# Designing a nanobody against a DUF2007 domain-containing protein

An exposed leucine, partway along a helix, is the natural place to start reading this target. The helix also presents a glutamate, an isoleucine and a histidine, so a binder meets greasy and polar surface side by side. The target is a DUF2007 domain-containing protein from Verrucomicrobiaceae, and the binder is a nanobody, a single antibody domain that makes most of its contacts through three loops, CDR1 to CDR3. Structures and outcomes alike were computed; nothing here was measured in an assay.

Target sequence: MRMLYKSHRSEIIGLYQSHLETLGIETMLKNQFTEGTWSTDPDCPELWVLDSQQYEQAVVALQQLGVS

Starting nanobody sequence: QVQLQESGGGLVQAGGSLRLSCAASGRTSSIIIMGWFRQAPGKEREFVATISMKVDVTYYTDSVKGRFTISRDNAKNTVYLQMNSLKPDDTAVYYCAAIDESLHLDSGHDSYDYWGQGTQVTVSS

Structure prediction before any mutation:
């Protein structure tokens, strides 16, 4: 697994996951219950690519959404 | 700069439907994401639904899945929220929000850059 993106807004993470899964890139969410908590960055919601060899494909897919 | 204008709120009986609209005007070419939030009195504003303006992808909070549908019309720079099977718990001011790609400069990509003034939705039992 490899972390692809993190955001304090779980709705942004959910939108990105939906896009990646439509493209056949399997993902997992971590820390999704920590939305709105700013005291620790490790608790920030995270989107992970399950197959690390799909990581660069996933980065390109996020660019389609306007994520730089 | 971008301005967001919500419309379509009102009073409806439980089980009824409403359709909200949010029109974006101004320099809209860099808007990548639009969404709906709501705030009931005495509560924090909460996420309802979001849609990509670039690809056909949406996301919803659990309590509205199957009842609410977000959609867009890029020719009009407008997003819609079709709200069906409304419950009294859906009573809130509904806000439209947008993310501008050109303003997103750091790892805190979770802030929305533009907000509308809100439209009241009231669901009576």
């Amino acid at each position: 697994m490899r972390m692809l993106y993190k955001s304090h807004r779980s709705e942004i993470i959910g939108l990105y996951q939906s896009h990646l899964e439509t493209l056949g890139i399997e993902t997992m969410l971590k820390n999704q219950f920590t939305e709105g908590t700013w005291s620790t960055d490790p608790d920030c919601p995270e989107l992970w690519v399950l197959d690390s060899q799909q990581y660069e494909q996933a980065v390109v897919a996020l660019q389609q959404l306007g994520v730089s | 700069q971008v301005q967001l204008q919500e419309s379509g709120g009102g009073l409806v009986q439980a089980g009824g439907s409403l359709r909200l609209s949010c029109a974006a005007s101004g320099r809209t070419s860099s808007i990548i994401i639009m969404g709906w939030f709501r705030q009931a009195p005495g509560k924090e504003r909460e996420f309802v639904a979001t849609i990509s303006m670039k690809v056909d992808v949406t996301y919803y909070t659990d309590s509205v899945k199957g009842r609410f549908t977000i959609s867009r019309d890029n020719a009009k720079n407008t997003v819609y929220l079709q709200m069906n099977s409304l419950k009294p718990d859906d009573t809130a001011v509904y806000y439209c929000a947008a993310i501008d790609e050109s303003l997103h400069l750091d790892s805190g990509h979770d802030s929305y850059d533009y907000w509308g003034q809100g439209t009241q939705v009231t669901v009576s039992s």

Residues are numbered sequentially along each chain, not by an antibody scheme.

The leucine is the target's L15. In the starting model, four binder residues packed against it: I33 from CDR1, and T50, V57 and Y59 from CDR2. Y59 also covered the target's E11 and G14, while V57 reached S18 and H19. Further along, the binder's K54 and V55 lay against L65, near the end of the target chain, with V55 also touching H19 and Q64. I32 and E101 packed on G66, and the framework residue F47 on E11. CDR3 added a hydrogen bond from the backbone of D110 to the target's R9.

## Trial 1: T50->V

The first replacement, T50->V in CDR2, is predicted to boost binding by a large margin over the starting design. Both the old threonine and the new valine packed on the target's L15, so the contact partner did not change. The hydrogen bond from D110's backbone to R9 was lost, yet the prediction still improved strongly. A likely reason is polarity: valine is close to threonine in size but lacks the hydroxyl, which suits a leucine neighbor better. The valine became part of the current lead.

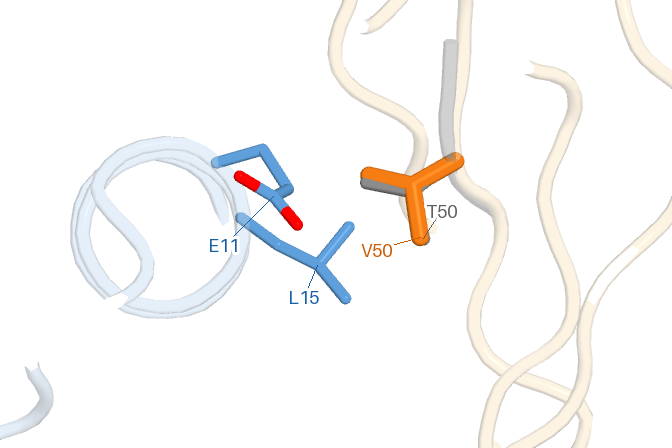
Close-up of T50->V with the target's E11 and L15; the old side chain is gray, the new one orange and the target's residues blue. Throughout, dashed lines are the polar contacts of just the one model drawn; the text follows the consensus of the predictions, so the two can differ.

## Trial 2: S52->Y

With S52->Y, two positions along CDR2, computed binding goes down sharply. The current lead stayed as it was. The original serine only brushed the target's L15 and L65. The model could not settle on a dependable placement for the tyrosine, so its contacts cannot be read. Size is the probable difficulty, since a large aromatic ring replaced a very small side chain where the two chains already lie close.

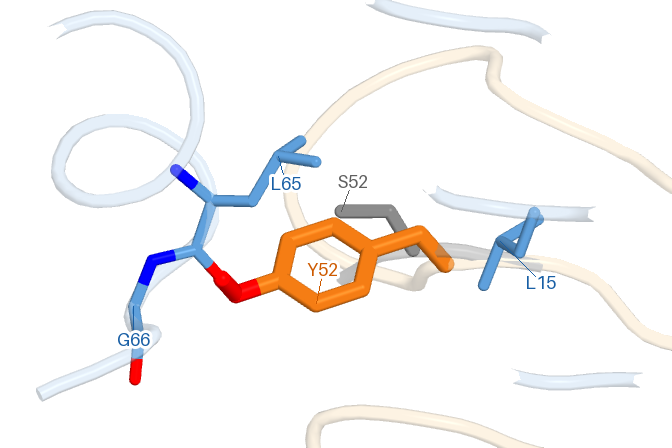
Close-up of S52->Y with the target's L15, L65 and G66.

## Trial 3: H109->N

H109->N, in CDR3, is predicted to bind better than the current lead, and it was carried forward. The histidine had no lasting contact with the target, and the asparagine made only a light one with H8. More changed next door: the binder's D110 now formed a hydrogen bond to the target's Y5 and packed on Y5 and I12. The benefit may therefore have come through D110, with the smaller asparagine allowing the loop to sit differently.

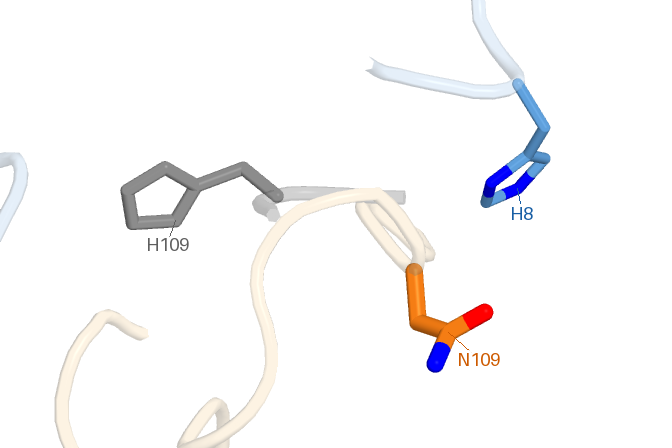
Close-up of H109->N with the target's H8, the old binder laid onto the new pose.

## Trial 4: K54->G

The predicted effect of K54->G is strongly negative, and the current lead was kept. K54 sits in CDR2, where its long side chain packed on the target's L65. Glycine left only faint contact with Q64 and S68, and D110 over in CDR3 lost its packing on Y5 and I12. Glycine has no side chain to cover L65, which probably accounts for at least part of the drop.

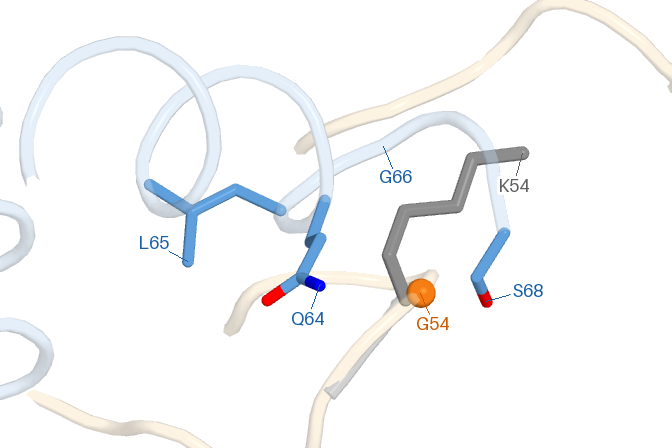
Close-up of K54->G with the target's Q64, L65, G66 and S68.

## Trial 5: S111->E

Swapping S111->E in CDR3 leaves predicted binding essentially unchanged, so the serine was retained. It had grazed the target's H8; the glutamate grazed H8 and R9. An acidic side chain beside a basic arginine might be expected to help, but a contact this light seems to have been worth little in the prediction.

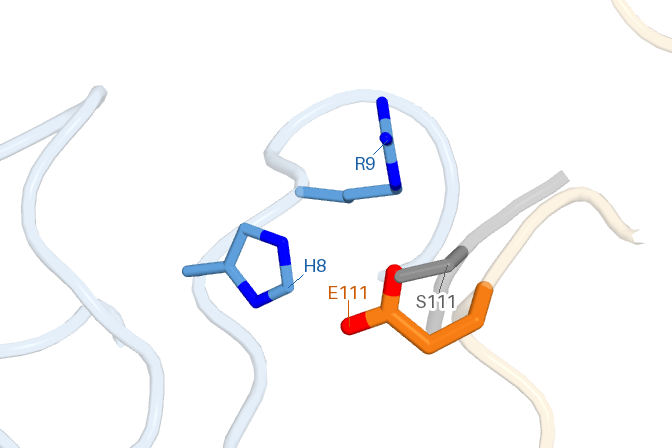
Close-up of S111->E with the target's H8 and R9.

## Trial 6: S52->F

S52->F is predicted to bind much worse than the current lead, which again went forward unaltered. Here the new side chain was clearly placed, and it made more contact than the serine had: the phenylalanine packed on the target's L15, Y16, H19 and L65. In exchange, the binder's V57 lost its packing on L15. That single loss does not obviously explain so large a drop. Crowding by the bulky ring is a reasonable suspicion, and it would also fit the tyrosine tried at this position.

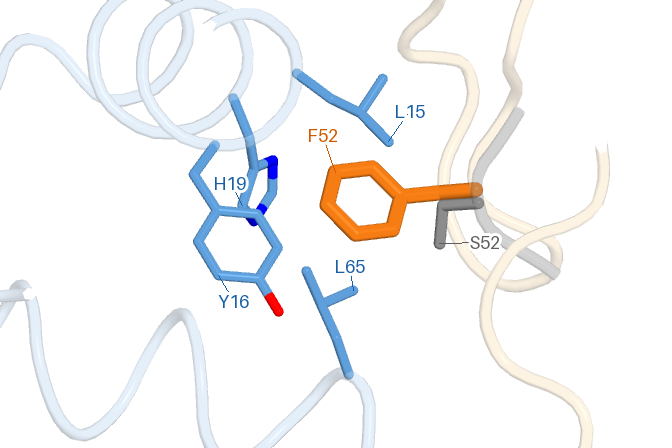
Close-up of S52->F with the target's L15, Y16, H19 and L65.

## Trial 7: V50->Q

At the position changed in the first trial, V50->Q is predicted to diminish binding severely; valine remained in the current lead. By this stage V50 packed on both E11 and L15 of the target. The glutamine had no trustworthy placement, so what it touched is unknown. Its polar amide is probably a poor match for the nonpolar side of L15.

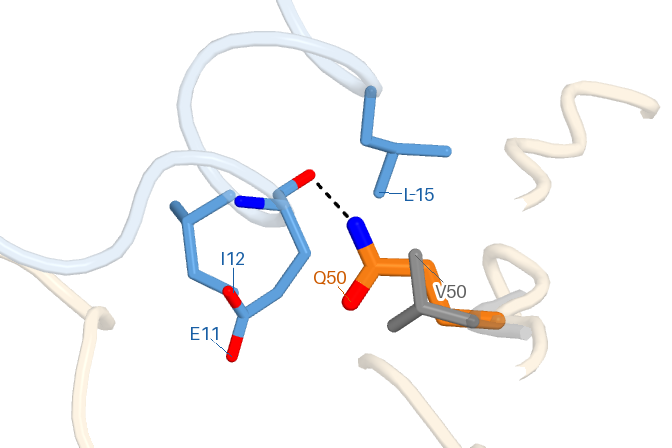
Close-up of V50->Q with the target's E11, I12 and L15.

## Trial 8: S52->R/Y59->L

This trial paired S52->R with Y59->L, both in CDR2, and computed binding falls heavily. Neither was kept. S52 had touched L15 and L65 lightly, whereas Y59 was a substantial contact, packing on the target's E11, G14 and L15. Neither new side chain was placed with confidence. The pair brought a long, charged group to position 52 and removed an aromatic ring from position 59, and the result cannot say which mattered more.

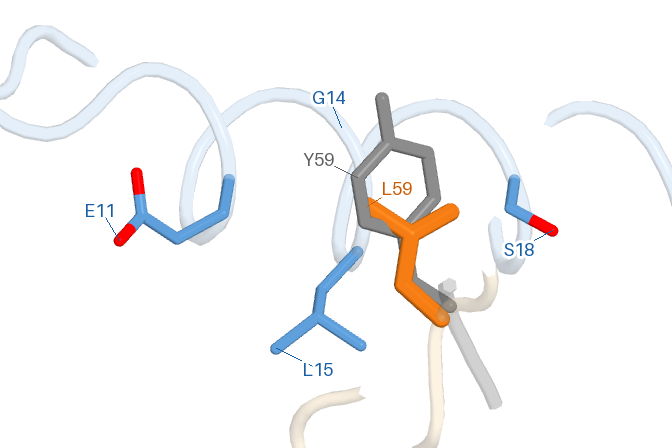
Close-up of Y59->L with the target's E11, G14, L15 and S18.

## Trial 9: Y112->K

Y112->K, near the end of CDR3, is predicted to bind worse, and the current lead held. Y112 had packed on the target's R9 and E11 and formed a hydrogen bond to E11. The lysine kept no stable contact, and the whole binder shifted on the target. I33 lost its packing on I12, and D110 lost its contacts with Y5. Some new contacts appeared: F37 packed on E11, I99 packed on R9, and the backbone of T58 formed a hydrogen bond to S18. They did not make up the difference in the prediction. Losing the aromatic ring is a plausible cause, although the shift makes any single explanation uncertain.

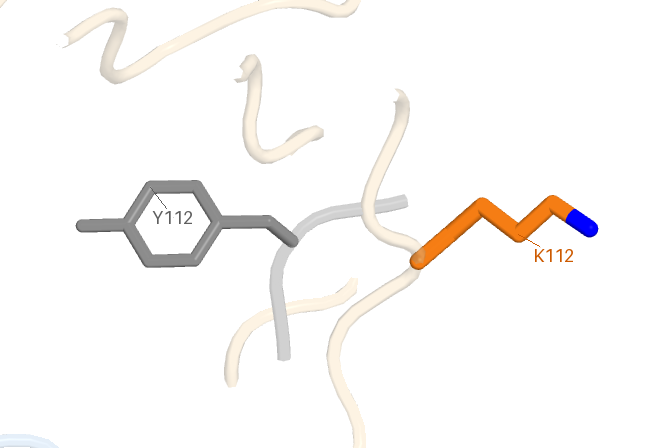
Close-up of Y112->K, the old binder laid onto the new pose, with no target residue close enough to be drawn.

## Trial 10: V55->S

For V55->S in CDR2, the predicted effect is negative and large, so V55 stayed. The valine had packed on the target's H19, Q64 and L65; the serine only skimmed H19 and L65. D110 also lost its hydrogen bond to Y5 and its packing on Y5 and I12. Serine is smaller and more polar than valine, which likely makes it a weaker partner for L65.

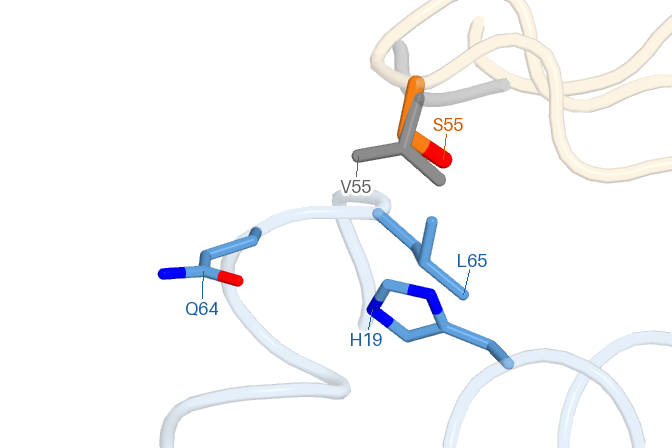
Close-up of V55->S with the target's H19, Q64 and L65.

## Trial 11: N109->R

N109->R returned to the CDR3 position changed in the third trial, and it is predicted to weaken binding greatly. Asparagine was retained. Its light touch on H8 disappeared, and the arginine found no stable partner. D110 again lost its hydrogen bond to Y5 and its packing on Y5 and I12, while E101 gained packing on G66. A long, positively charged side chain close to the target's own R9 may be unwelcome here, and it is much larger than asparagine.

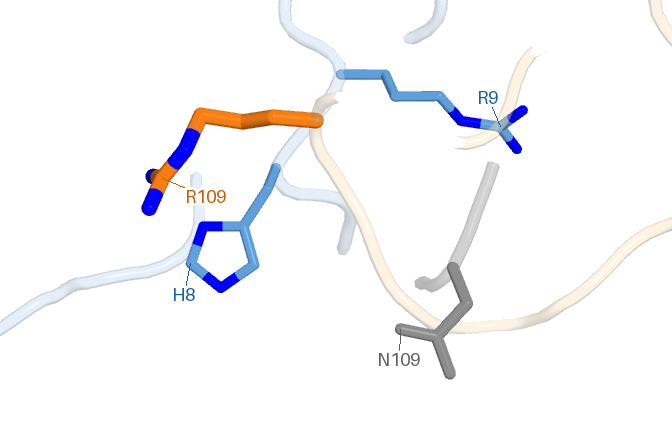
Close-up of N109->R with the target's H8 and R9, the old binder laid onto the new pose.

## Trial 12: V50->T

V50->T put the original threonine back, now alongside the asparagine at 109. It is predicted to bind far worse than the current lead, so valine was kept. The threonine still packed on the target's E11 but no longer on L15, and the binder's Y112 lost its packing on E11. This agrees with the first trial: the two side chains are similar in size, so the added hydroxyl is the likeliest source of the penalty.

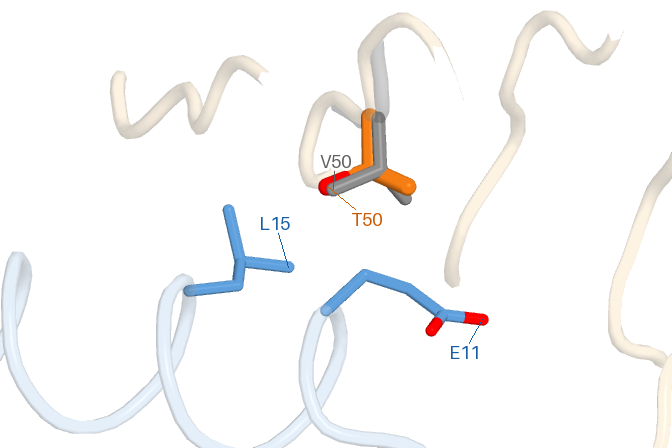
Close-up of V50->T with the target's E11 and L15.

## Trial 13: D110->W

Computed binding goes down with D110->W in CDR3, and the aspartate stayed in the current lead. D110 had been well connected: hydrogen bonds to the target's Y5 and S7, packing on Y5 and I12, and a backbone hydrogen bond to H8. The tryptophan packed on G66 instead. Nearby, S107 gained a backbone hydrogen bond to Y5 and packing on V67, but I32 lost G66 and K54 lost L65. Replacing a small acidic group with a large, mostly nonpolar one probably gave up polar contacts that the new packing did not repay.

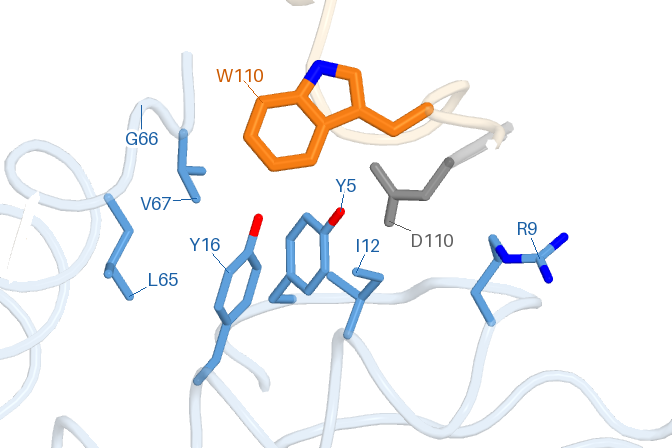
Close-up of D110->W with the target's Y5, R9, I12, Y16, L65, G66 and V67.

## Trial 14: V50->A

V50->A is predicted to reduce binding by a wide margin; the current lead was unchanged. Alanine is nonpolar like valine but smaller, and it barely reached L15, with the packing on E11 gone. V57 lost its packing on S18, and D110 lost its packing on Y5 and its hydrogen bond to S7. The likely shortfall is size: there was too little side chain to fill the space beside L15.

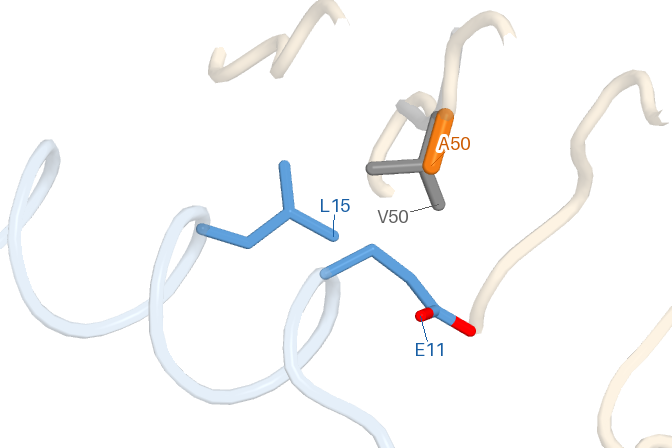
Close-up of V50->A with the target's E11 and L15.

## Trial 15: I51->P/S52->N

With I51->P and S52->N made together in CDR2, the design is predicted to bind much worse, and neither replacement was adopted. I51 had no lasting contact with the target, and S52 had only its light touches on L15 and L65. Both new residues were placed too uncertainly to interpret. Proline restricts the backbone, which could disturb the loop, but the asparagine was not tested apart from it, so the cause remains open.

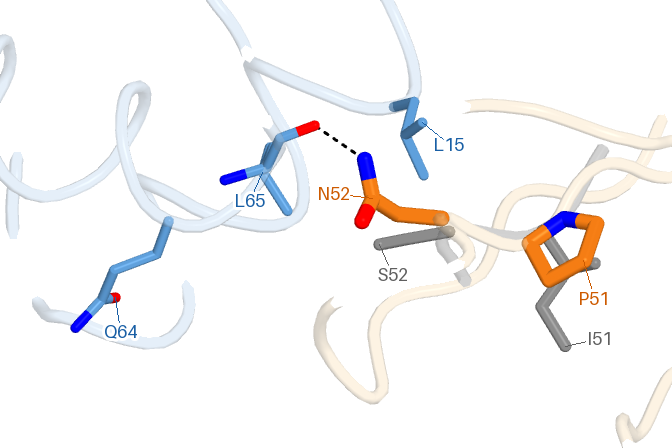
Close-up of S52->N and I51->P with the target's L15, Q64 and L65.

## Trial 16: V50->Y

The predicted effect of V50->Y is strongly negative, leaving valine in place. The tyrosine had no reliable position, so the fate of the old packing on E11 and L15 is unclear. Tyrosine is much larger than valine and carries a hydroxyl, and either property could count against it beside L15.

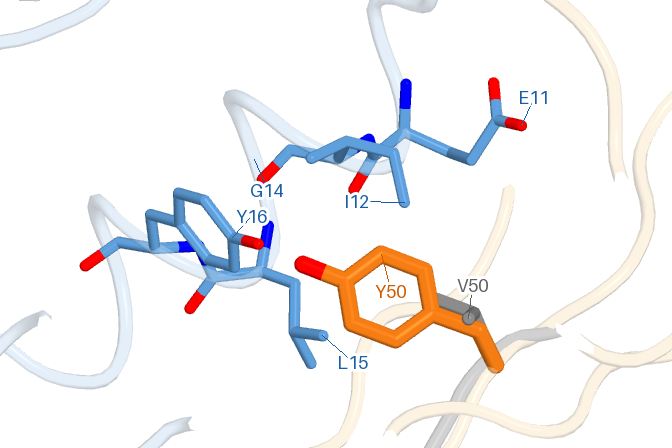
Close-up of V50->Y with the target's E11, I12, G14, L15 and Y16, the variant laid onto the earlier design's pose.

## Trial 17: M53->S/H104->R

M53->S in CDR2 and H104->R in CDR3 were tried together, and the pair is predicted to boost binding over the current lead. Both were carried forward. Position 53 had no lasting target contact before or after. H104 had none either, but R104 lightly touched the target's Y5, V67 and S68. E101 gained hydrogen bonds to S68, to both its side chain and its backbone. The arginine's greater reach may have helped, but the two replacements were never separated, so the gain belongs to the pair.

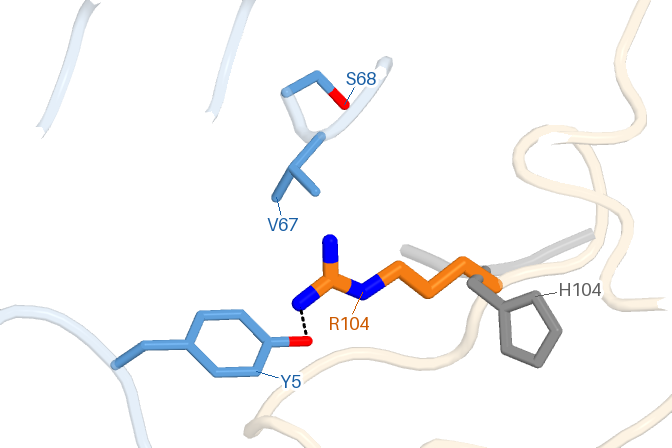
Close-up of H104->R with the target's Y5, V67 and S68.

## The overall best

The design from the last trial was the best overall, with a large predicted gain over the starting nanobody. It carries T50->V, M53->S, H104->R and H109->N.

Final nanobody sequence: QVQLQESGGGLVQAGGSLRLSCAASGRTSSIIIMGWFRQAPGKEREFVAVISSKVDVTYYTDSVKGRFTISRDNAKNTVYLQMNSLKPDDTAVYYCAAIDESLRLDSGNDSYDYWGQGTQVTVSS

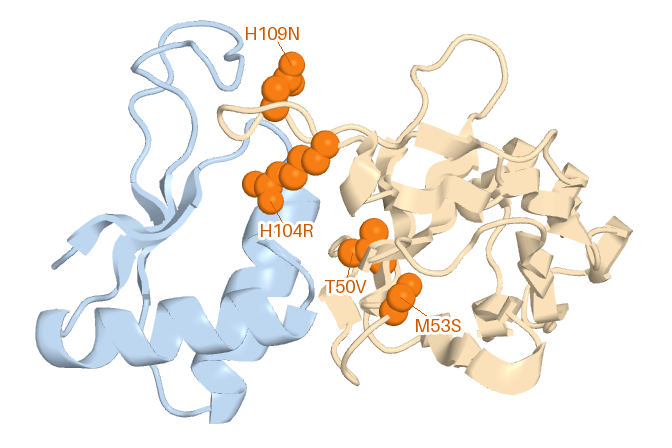
The whole final complex, with the target in pale blue, the binder in pale orange, and the side chains that differ from the start as orange spheres.

## What this target wants from a binder

The predictions favor a compact, nonpolar CDR2 surface against L15 and L65 of the target, joined to a more polar CDR3 near Y5, S7 and S68.

Position 50 gives the clearest lesson. It favors valine: threonine and glutamine were too polar, alanine too small, and tyrosine too large or too polar. Position 52 favors a small side chain. Tyrosine and phenylalanine each failed there in the predictions, while arginine and asparagine were tried only alongside other changes. Position 55 favors valine over serine, and position 54 favors lysine over glycine, both for covering L65. V57 and Y59 also pack around L15, but V57 was never replaced and Y59 was changed only as part of a pair, so their importance is inferred from contacts.

In CDR3, the predictions favor aspartate at 110, where it meets Y5, S7 and I12, and tyrosine at 112, where it meets R9 and E11. Position 109 favors asparagine over histidine and, by a larger margin, over arginine. Position 111 tolerated either serine or glutamate. The pairing of S53 with R104 looks favorable, though which one matters is unknown.

The main things to avoid are bulk at 50 and 52, polar groups beside L15, and trimming the side chains that cover L65. More contact is not a sufficient goal: phenylalanine at 52 touched more of the target than serine did and was still predicted to bind far worse.